Nanobody binding to ribosomal protein eL31

The surface that this nanobody covered on large ribosomal subunit protein eL31 from Thermoprotei comprised a valine-rich β-strand, a neighbouring strand bearing basic side chains, and nearby helical residues, several of them aromatic. Every structure and binding outcome described here was computed rather than measured.

Target sequence: MATKEKEEKSVSVVVIPLRKAYYVPRPKRANKAVKLVREYVQRHFKVDEVKISNDLNEFIWSRNREKPPRRVKVSVRIIEEEESKIAIVSLAGETPS

Starting nanobody: QVQLVESGGGLVQAGGSLRLSCAASGRISRDDTFGWFRQAPGKEREIVGAIIGDYDPEYYADSVRGRVTISRDYAQNTVYLQMNSLKPEDTAVYYCAAADSDGFVIFDDEKYYDYWGQGTQVTVSS

Predicted complex (target, then binder):
Amino acid sequence: MATKEKEEKSVSVVVIPLRKAYYVPRPKRANKAVKLVREYVQRHFKVDEVKISNDLNEFIWSRNREKPPRRVKVSVRIIEEEESKIAIVSLAGETPS
Amino acid sequence: QVQLVESGGGLVQAGGSLRLSCAASGRISRDDTFGWFRQAPGKEREIVGAIIGDYDPEYYADSVRGRVTISRDYAQNTVYLQMNSLKPEDTAVYYCAAADSDGFVIFDDEKYYDYWGQGTQVTVSS
Repeated sequence: MATKEKEEKSVSVVVIPLRKAYYVPRPKRANKAVKLVREYVQRHFKVDEVKISNDLNEFIWSRNREKPPRRVKVSVRIIEEEESKIAIVSLAGETPS
Repeated sequence: QVQLVESGGGLVQAGGSLRLSCAASGRISRDDTFGWFRQAPGKEREIVGAIIGDYDPEYYADSVRGRVTISRDYAQNTVYLQMNSLKPEDTAVYYCAAADSDGFVIFDDEKYYDYWGQGTQVTVSS
């Protein structure tokens, strides 16, 4: 079952809670939200690197850095390149309020 | 602890409709994720769809897309699965599952759901 694959991995749709971004001072909340996305994806998908797409990054910052969404629905695509696994994370749908 | 009890299963002819209910009791949050899964004879259990809180349904499996609807009634603490245009391959035991609101969820991965009902049988005759 160990096969070297570069792409064509299935996409997972997940919900990531971002409420902990509100535990930091207001100016730092959007950055914390982005960090939470990386941490959750890295831990649960066991990848070496997490790349956040521009659409997701812009969504987290869209209201302003002090009011990131409290959760996001994202699509996670896993790519294996030689000796590393990379998760590509992009926006999948609307964020609940 | 959350307890989930499914009901509404039964025998139905192909092309028919059926509504399943999942009564939830115990500690229930408005933001909990509920999923409907099914297991056909000899197959692995698979996602049908999921809903978070009182939002629109967040996920449907391709095999049922366009034929099912998930909804939630907070007053009754009940989640519904409306199934239309049923096919013999929809024959399975259907399970309701729930995940805590504070958790990370991969919608089609059953390991992310903490609570499960006993299942209700749906049989679709040709």

Residues were numbered sequentially along each chain, without an antibody numbering scheme. All changes were in the binder, and each mutant was made from the current lead, meaning the best design up to that point.

Mutant 1. Y55H changed a CDR2 residue with no steady target contact, and V105Q replaced a CDR3 valine whose backbone hydrogen-bonded to that of target V15. Binding was expected to be much weaker than the starting design's. The mutant could not be placed reliably on the target. Glutamine can make the same backbone bond but favors a strand shape less than valine, which may have mattered, although neither change was tested alone.

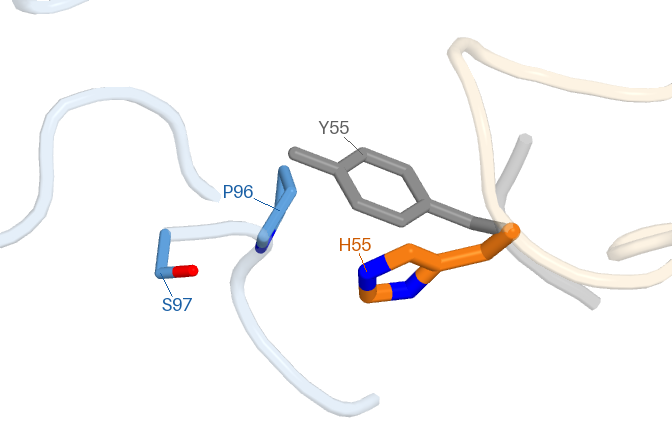
Y55H overlaid on the earlier pose near target P96 and S97, with the old side chain gray, the new one orange and target residues blue. The close-ups each come from a single predicted structure, whose polar contacts are dashed; a bond that most other predictions lack is treated as absent in the text.

Mutant 2. D31N neutralized a CDR1 aspartate that lay against target R71 and formed a salt bridge with it, while D56L replaced a CDR2 aspartate with no lasting contact. Predicted binding strength was higher than for the starting design, and this mutant became the current lead. N31 held R71 through a backbone hydrogen bond, L56 grazed target V15, R71 and K73, and binder F107 gained contact with target V14. The added nonpolar contact may have outweighed the lost salt bridge, but the credit could not be divided between the changes.

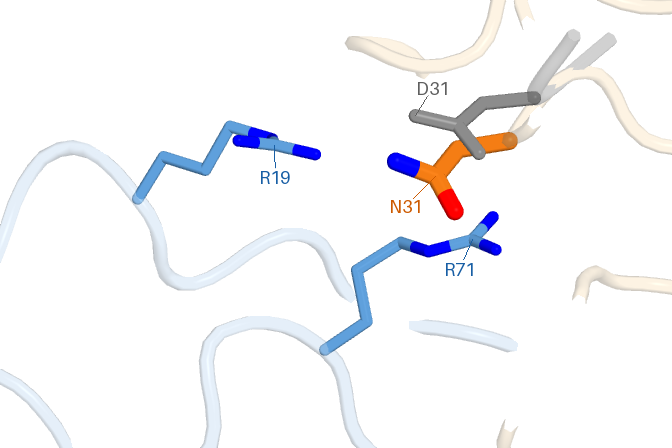
D31N beside target R19 and R71.

Mutant 3. F104H and V105D altered adjacent CDR3 residues. F104 had nestled among target V14, I16, Y40 and H44, while V105 had both rested on target V15 and paired with its backbone. Against the current lead, the changes were predicted to leave a far poorer binder. No dependable complex emerged, plausibly because polar and charged groups are costly to bury against a largely hydrophobic surface.

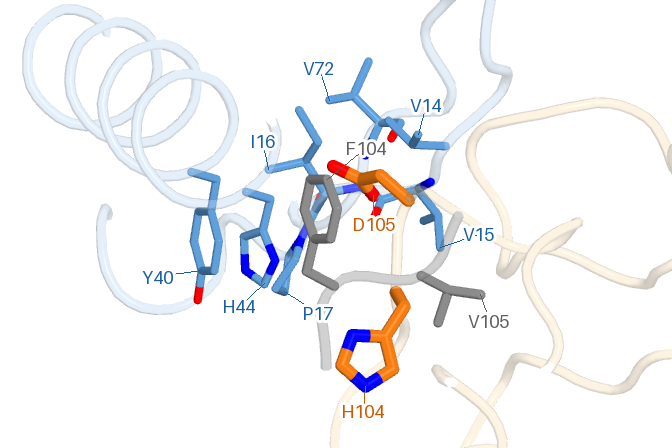
F104H and V105D overlaid on the earlier pose, with target V14, V15, I16, Y40 and H44.

Mutant 4. T33L enlarged a CDR1 residue that brushed target V15 and R71, F104Y added a hydroxyl to the ring beside target Y40 and H44, and V105A trimmed the valine on target V15. Together they brought a steep decline in predicted binding. The binder's position became uncertain, and crowding, a buried hydroxyl or lost valine packing could each have contributed.

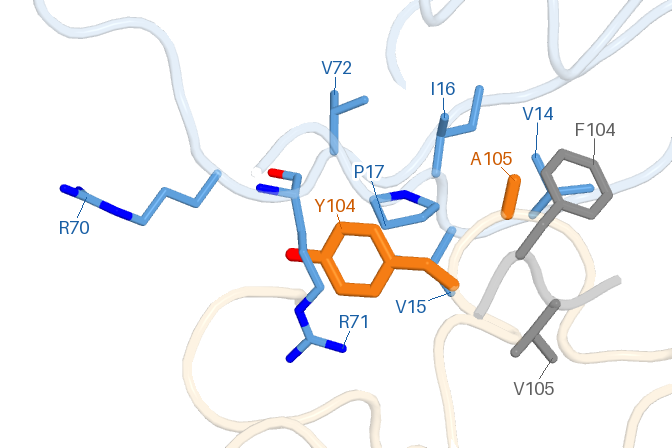
F104Y and V105A on the earlier pose, near target V14, V15, I16 and R71.

Mutant 5. D102Q replaced the CDR3 aspartate that formed a salt bridge with target R19. For this mutant, binding was expected to be far weaker than the current lead's. It had no well-defined binding mode. Glutamine is polar but longer and uncharged, so this single change suggested that the charge pair with R19 was an important anchor.

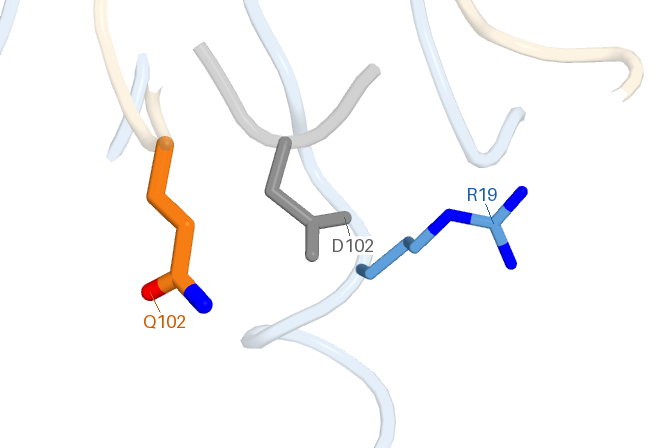
D102Q superimposed on the earlier pose beside target R19.

Mutant 6. N31D restored the original aspartate where asparagine had made a backbone hydrogen bond to target R71, and P57V replaced a CDR2 proline resting against target E94. Modelled binding strength was much lower than for the current lead. No trustworthy arrangement was found. Since the starting design had accommodated D31, losing the proline's restraint on the loop was a plausible, though untested, cause.

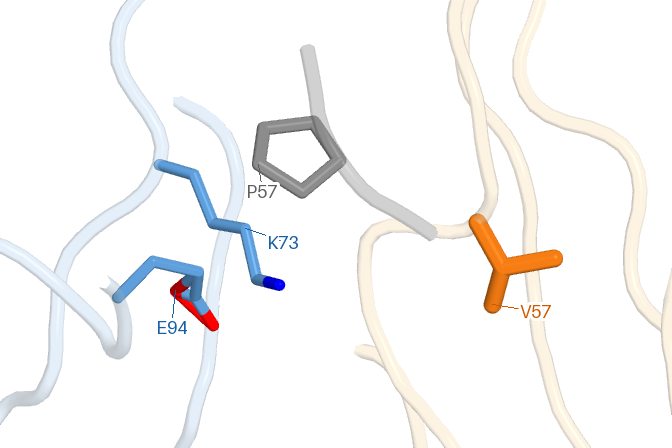
P57V on the earlier pose, with target K73 and E94.

Mutant 7. G103V added a branched side chain at a CDR3 glycine that lightly touched target V15 and P17. The change was predicted to make the nanobody a much poorer binder than the current lead. The model gave no reliable placement. Valine probably either lacked room so close to the target strand or could not adopt the backbone angles open to glycine.

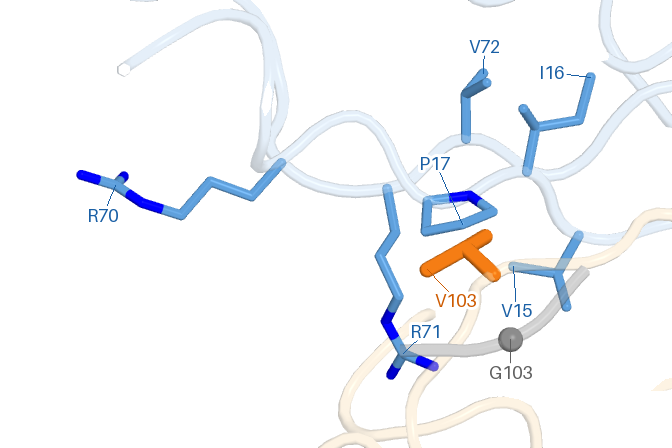
G103V overlaid on the earlier pose near target V15, I16, P17 and R71.

Mutant 8. N31Y, F104N and I106S changed, respectively, a hydrogen-bond partner of target R71, the ring lodged between the target's strand and helix, and a CDR3 isoleucine lying against target V14 and F45. Introducing them gave a large drop in computed binding. The complex was poorly defined. Two small polar residues presumably could not replace the hydrophobic bulk lost from CDR3, though the tyrosine may also have interfered.

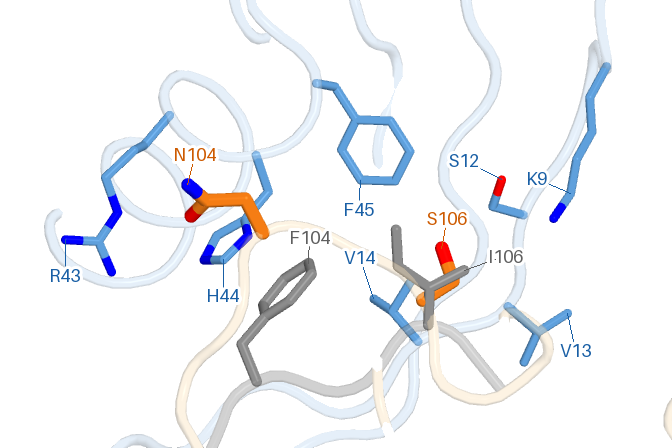
F104N and I106S on the earlier pose, with target V13, V14, H44 and F45.

Mutant 9. D102F and V105Y put aromatic rings in place of the aspartate paired with target R19 and the valine on target V15. Binding was expected to fall far short of the current lead's. No convincing complex formed in the model. Loss of the charge might have sufficed, as in mutant 5, so the tyrosine's effect remained unknown.

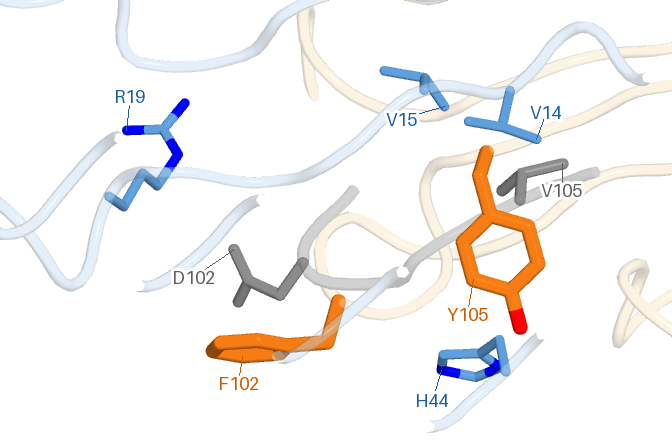
D102F and V105Y laid onto the earlier pose, with target V14, V15, R19 and H44.

Mutant 10. F107R and Y112R replaced two CDR3 aromatics. F107 had paired with the backbone of target V13 and contacted V13, V14, V15 and K73, while Y112 had leaned on and hydrogen-bonded to target H44. Predicted binding strength was far below that of the current lead. The binder found no settled position. Arginine probably suited the valine patch poorly, and at position 107 it may also have been repelled by target K73.

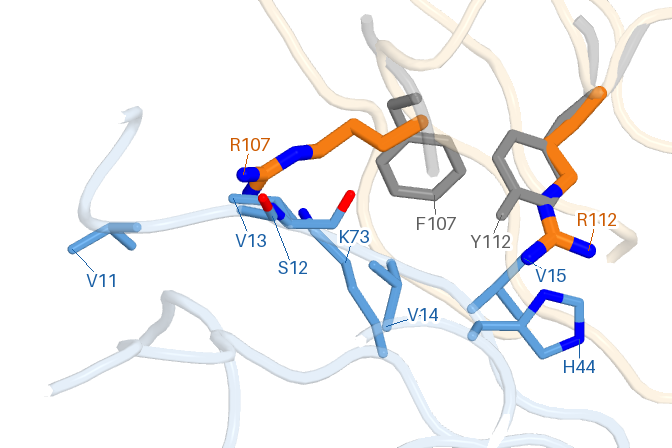
F107R and Y112R on the earlier pose, near target V13, V15, H44 and K73.

Mutant 11. N31W, I52A and Y112R spanned all three CDRs. N31 and I52 had made backbone hydrogen bonds to target R71, I52 had also lain against target V15 and K73, and Y112 had engaged target H44. The set was predicted to yield a far poorer binder than the current lead. New contacts could not be assigned reliably, leaving excess bulk at 31, a cavity at 52 and loss of the ring at 112 as possible causes.

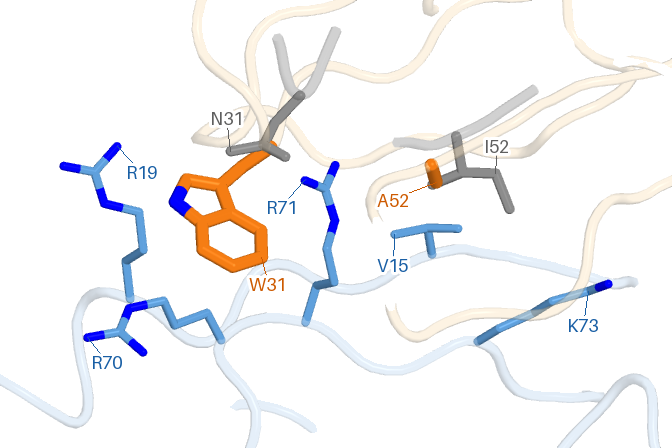
N31W and I52A with target V15, R19, R71 and K73.

Mutant 12. F104L removed the aromatic ring from among target V14, I16, Y40 and H44, and D108P replaced a CDR3 aspartate salt-bridged to target K9. The result was a sharp decline in predicted binding. The binding mode was unresolved. Leucine may have filled the pocket less well, while proline removed a charge and could have distorted the backbone next to the paired strand.

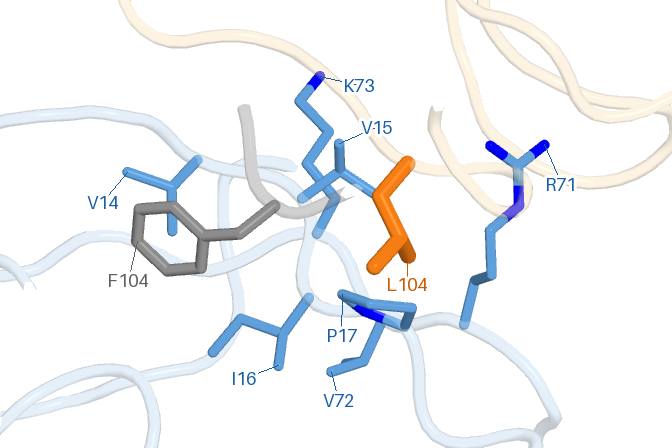
F104L overlaid on the earlier pose near target V14, V15, I16 and P17.

Mutant 13. D102L, F104L and I106H replaced the partner of target R19, the ring beside target Y40, and the isoleucine on target V14 and F45. Expected binding was much weaker than the current lead's. No credible placement emerged. Removing the acid was a likely contributor, and the other changes may have loosened the hydrophobic fit.

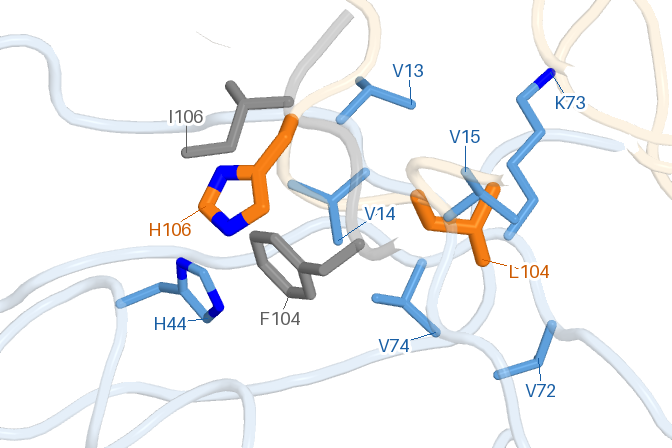
F104L and I106H on the earlier pose, with target V13, V14, V15 and H44.

Mutant 14. I52L reshaped the CDR2 side chain on target V15 and K73, while F104Y and I106R changed two CDR3 residues that shared target V14. Computed binding strength came out far lower than for the current lead. The binder's orientation was uncertain. A charge against target V14 and F45, or a hydroxyl in the pocket, could have been costly, but this mutant did not separate the changes.

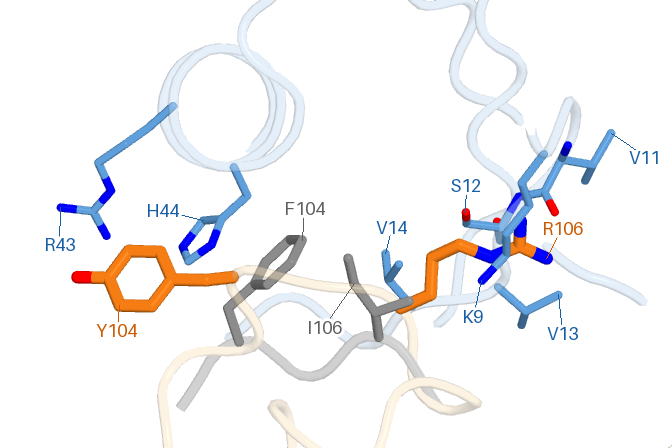
F104Y and I106R superimposed on the earlier pose, near target V13, V14, R43 and H44.

Mutant 15. F107I exchanged the ring lying across target V13, V14, V15 and K73 for a smaller, branched side chain. It was predicted to make the nanobody a better binder, and this mutant became the current lead. I107 kept the backbone hydrogen bond to V13 and packed against only V13 and V15. The reduced contact did not explain the gain, but isoleucine's preference for β-strands may have steadied the pairing while keeping the position hydrophobic.

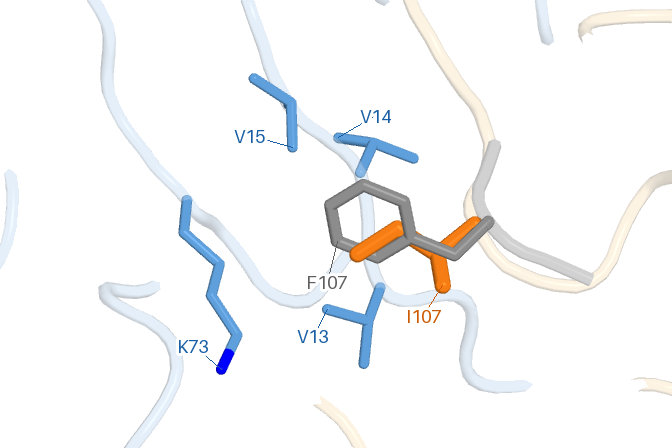
F107I with target V13, V14, V15 and K73.

Mutant 16. F104Y alone added a hydroxyl to the ring surrounded by target V14, I16, Y40 and H44. Introducing it caused a large decline in predicted binding relative to the current lead. Tyrosine touched the same residues, so the contacts offered no explanation. Its hydroxyl may have been crowded or buried without a partner, a cost that could also have affected mutants 4 and 14.

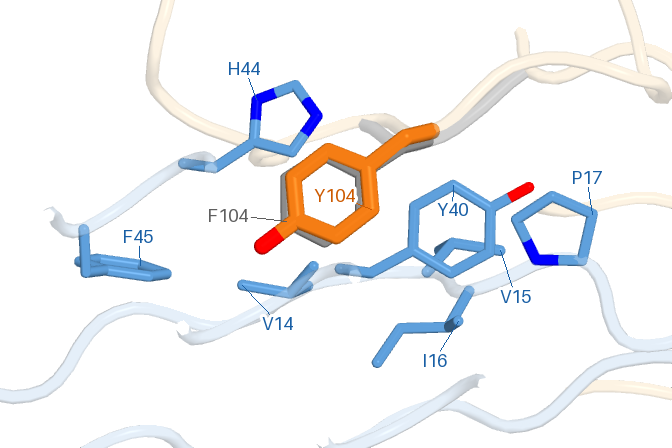
F104Y among target V14, I16, Y40, H44 and F45.

Mutant 17. I52L moved the branch point of the side chain against target V15 and K73, while D109E and D114N changed CDR3 residues with no persistent target contact. Binding was expected to be stronger than the current lead's, and all three changes were kept. L52 retained that packing and regained a backbone hydrogen bond to target R71 that mutant 15 had lacked, and binder P57 shifted from target E94 to K73. E109 and N114 still made no steady contact. A better-seated CDR2 was therefore a plausible reason, though indirect effects of the CDR3 changes could not be excluded.

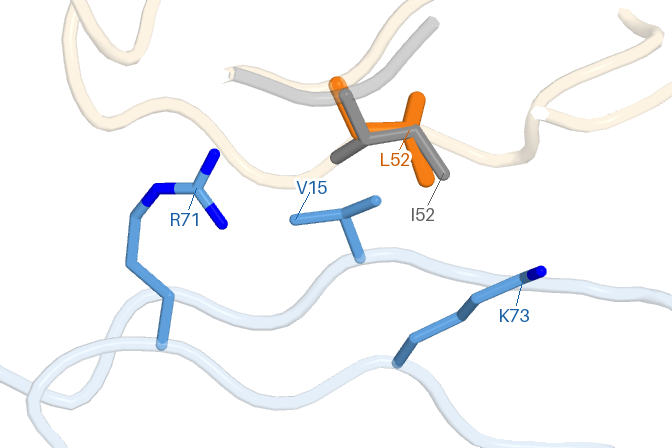
I52L beside target V15, R71 and K73.

Mutant 17 was the best design overall, carrying D31N, I52L, D56L, F107I, D109E and D114N. It was predicted to bind far better than the starting nanobody, and its interface was modelled with confidence.

Final sequence: QVQLVESGGGLVQAGGSLRLSCAASGRISRNDTFGWFRQAPGKEREIVGAILGDYLPEYYADSVRGRVTISRDYAQNTVYLQMNSLKPEDTAVYYCAAADSDGFVIIDEEKYYNYWGQGTQVTVSS

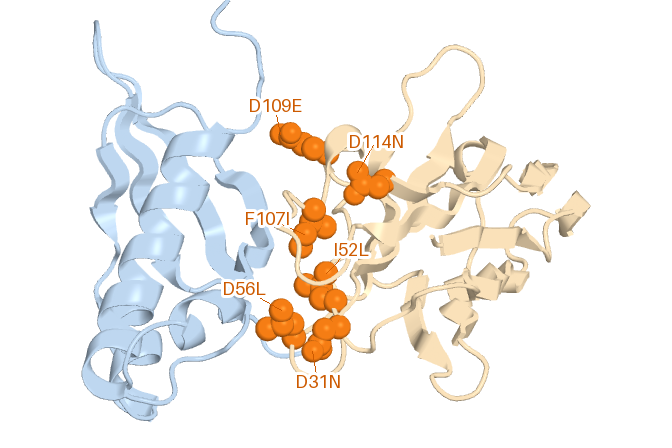
The whole final complex, with the target pale blue, the binder pale orange and side chains that differ from the start as orange spheres.

The predictions favored a binder whose CDR3 paired with the target strand, with the backbones of V105 and I107 bonded to target V15 and V13. At binder position 107, isoleucine did better than phenylalanine. Single changes also supported phenylalanine at 104, in the pocket formed by target V14, I16, Y40 and H44, along with glycine at 103 and an acidic residue at 102 facing target R19. Binder V105, I106 against target F45, and Y112 against target H44 appeared worth keeping, although they were changed only in combinations.

Beside that core, the favored design covered target V15, R71 and K73 with nonpolar L52, L56 and P57, set Y59 on target V13, and met R71 with neutral N31. The predictions argued against removing the charge at 102, adding bulk at 103 or putting even a hydroxyl on F104. With less certainty, they also disfavored polar or charged side chains at binder positions 105 to 107.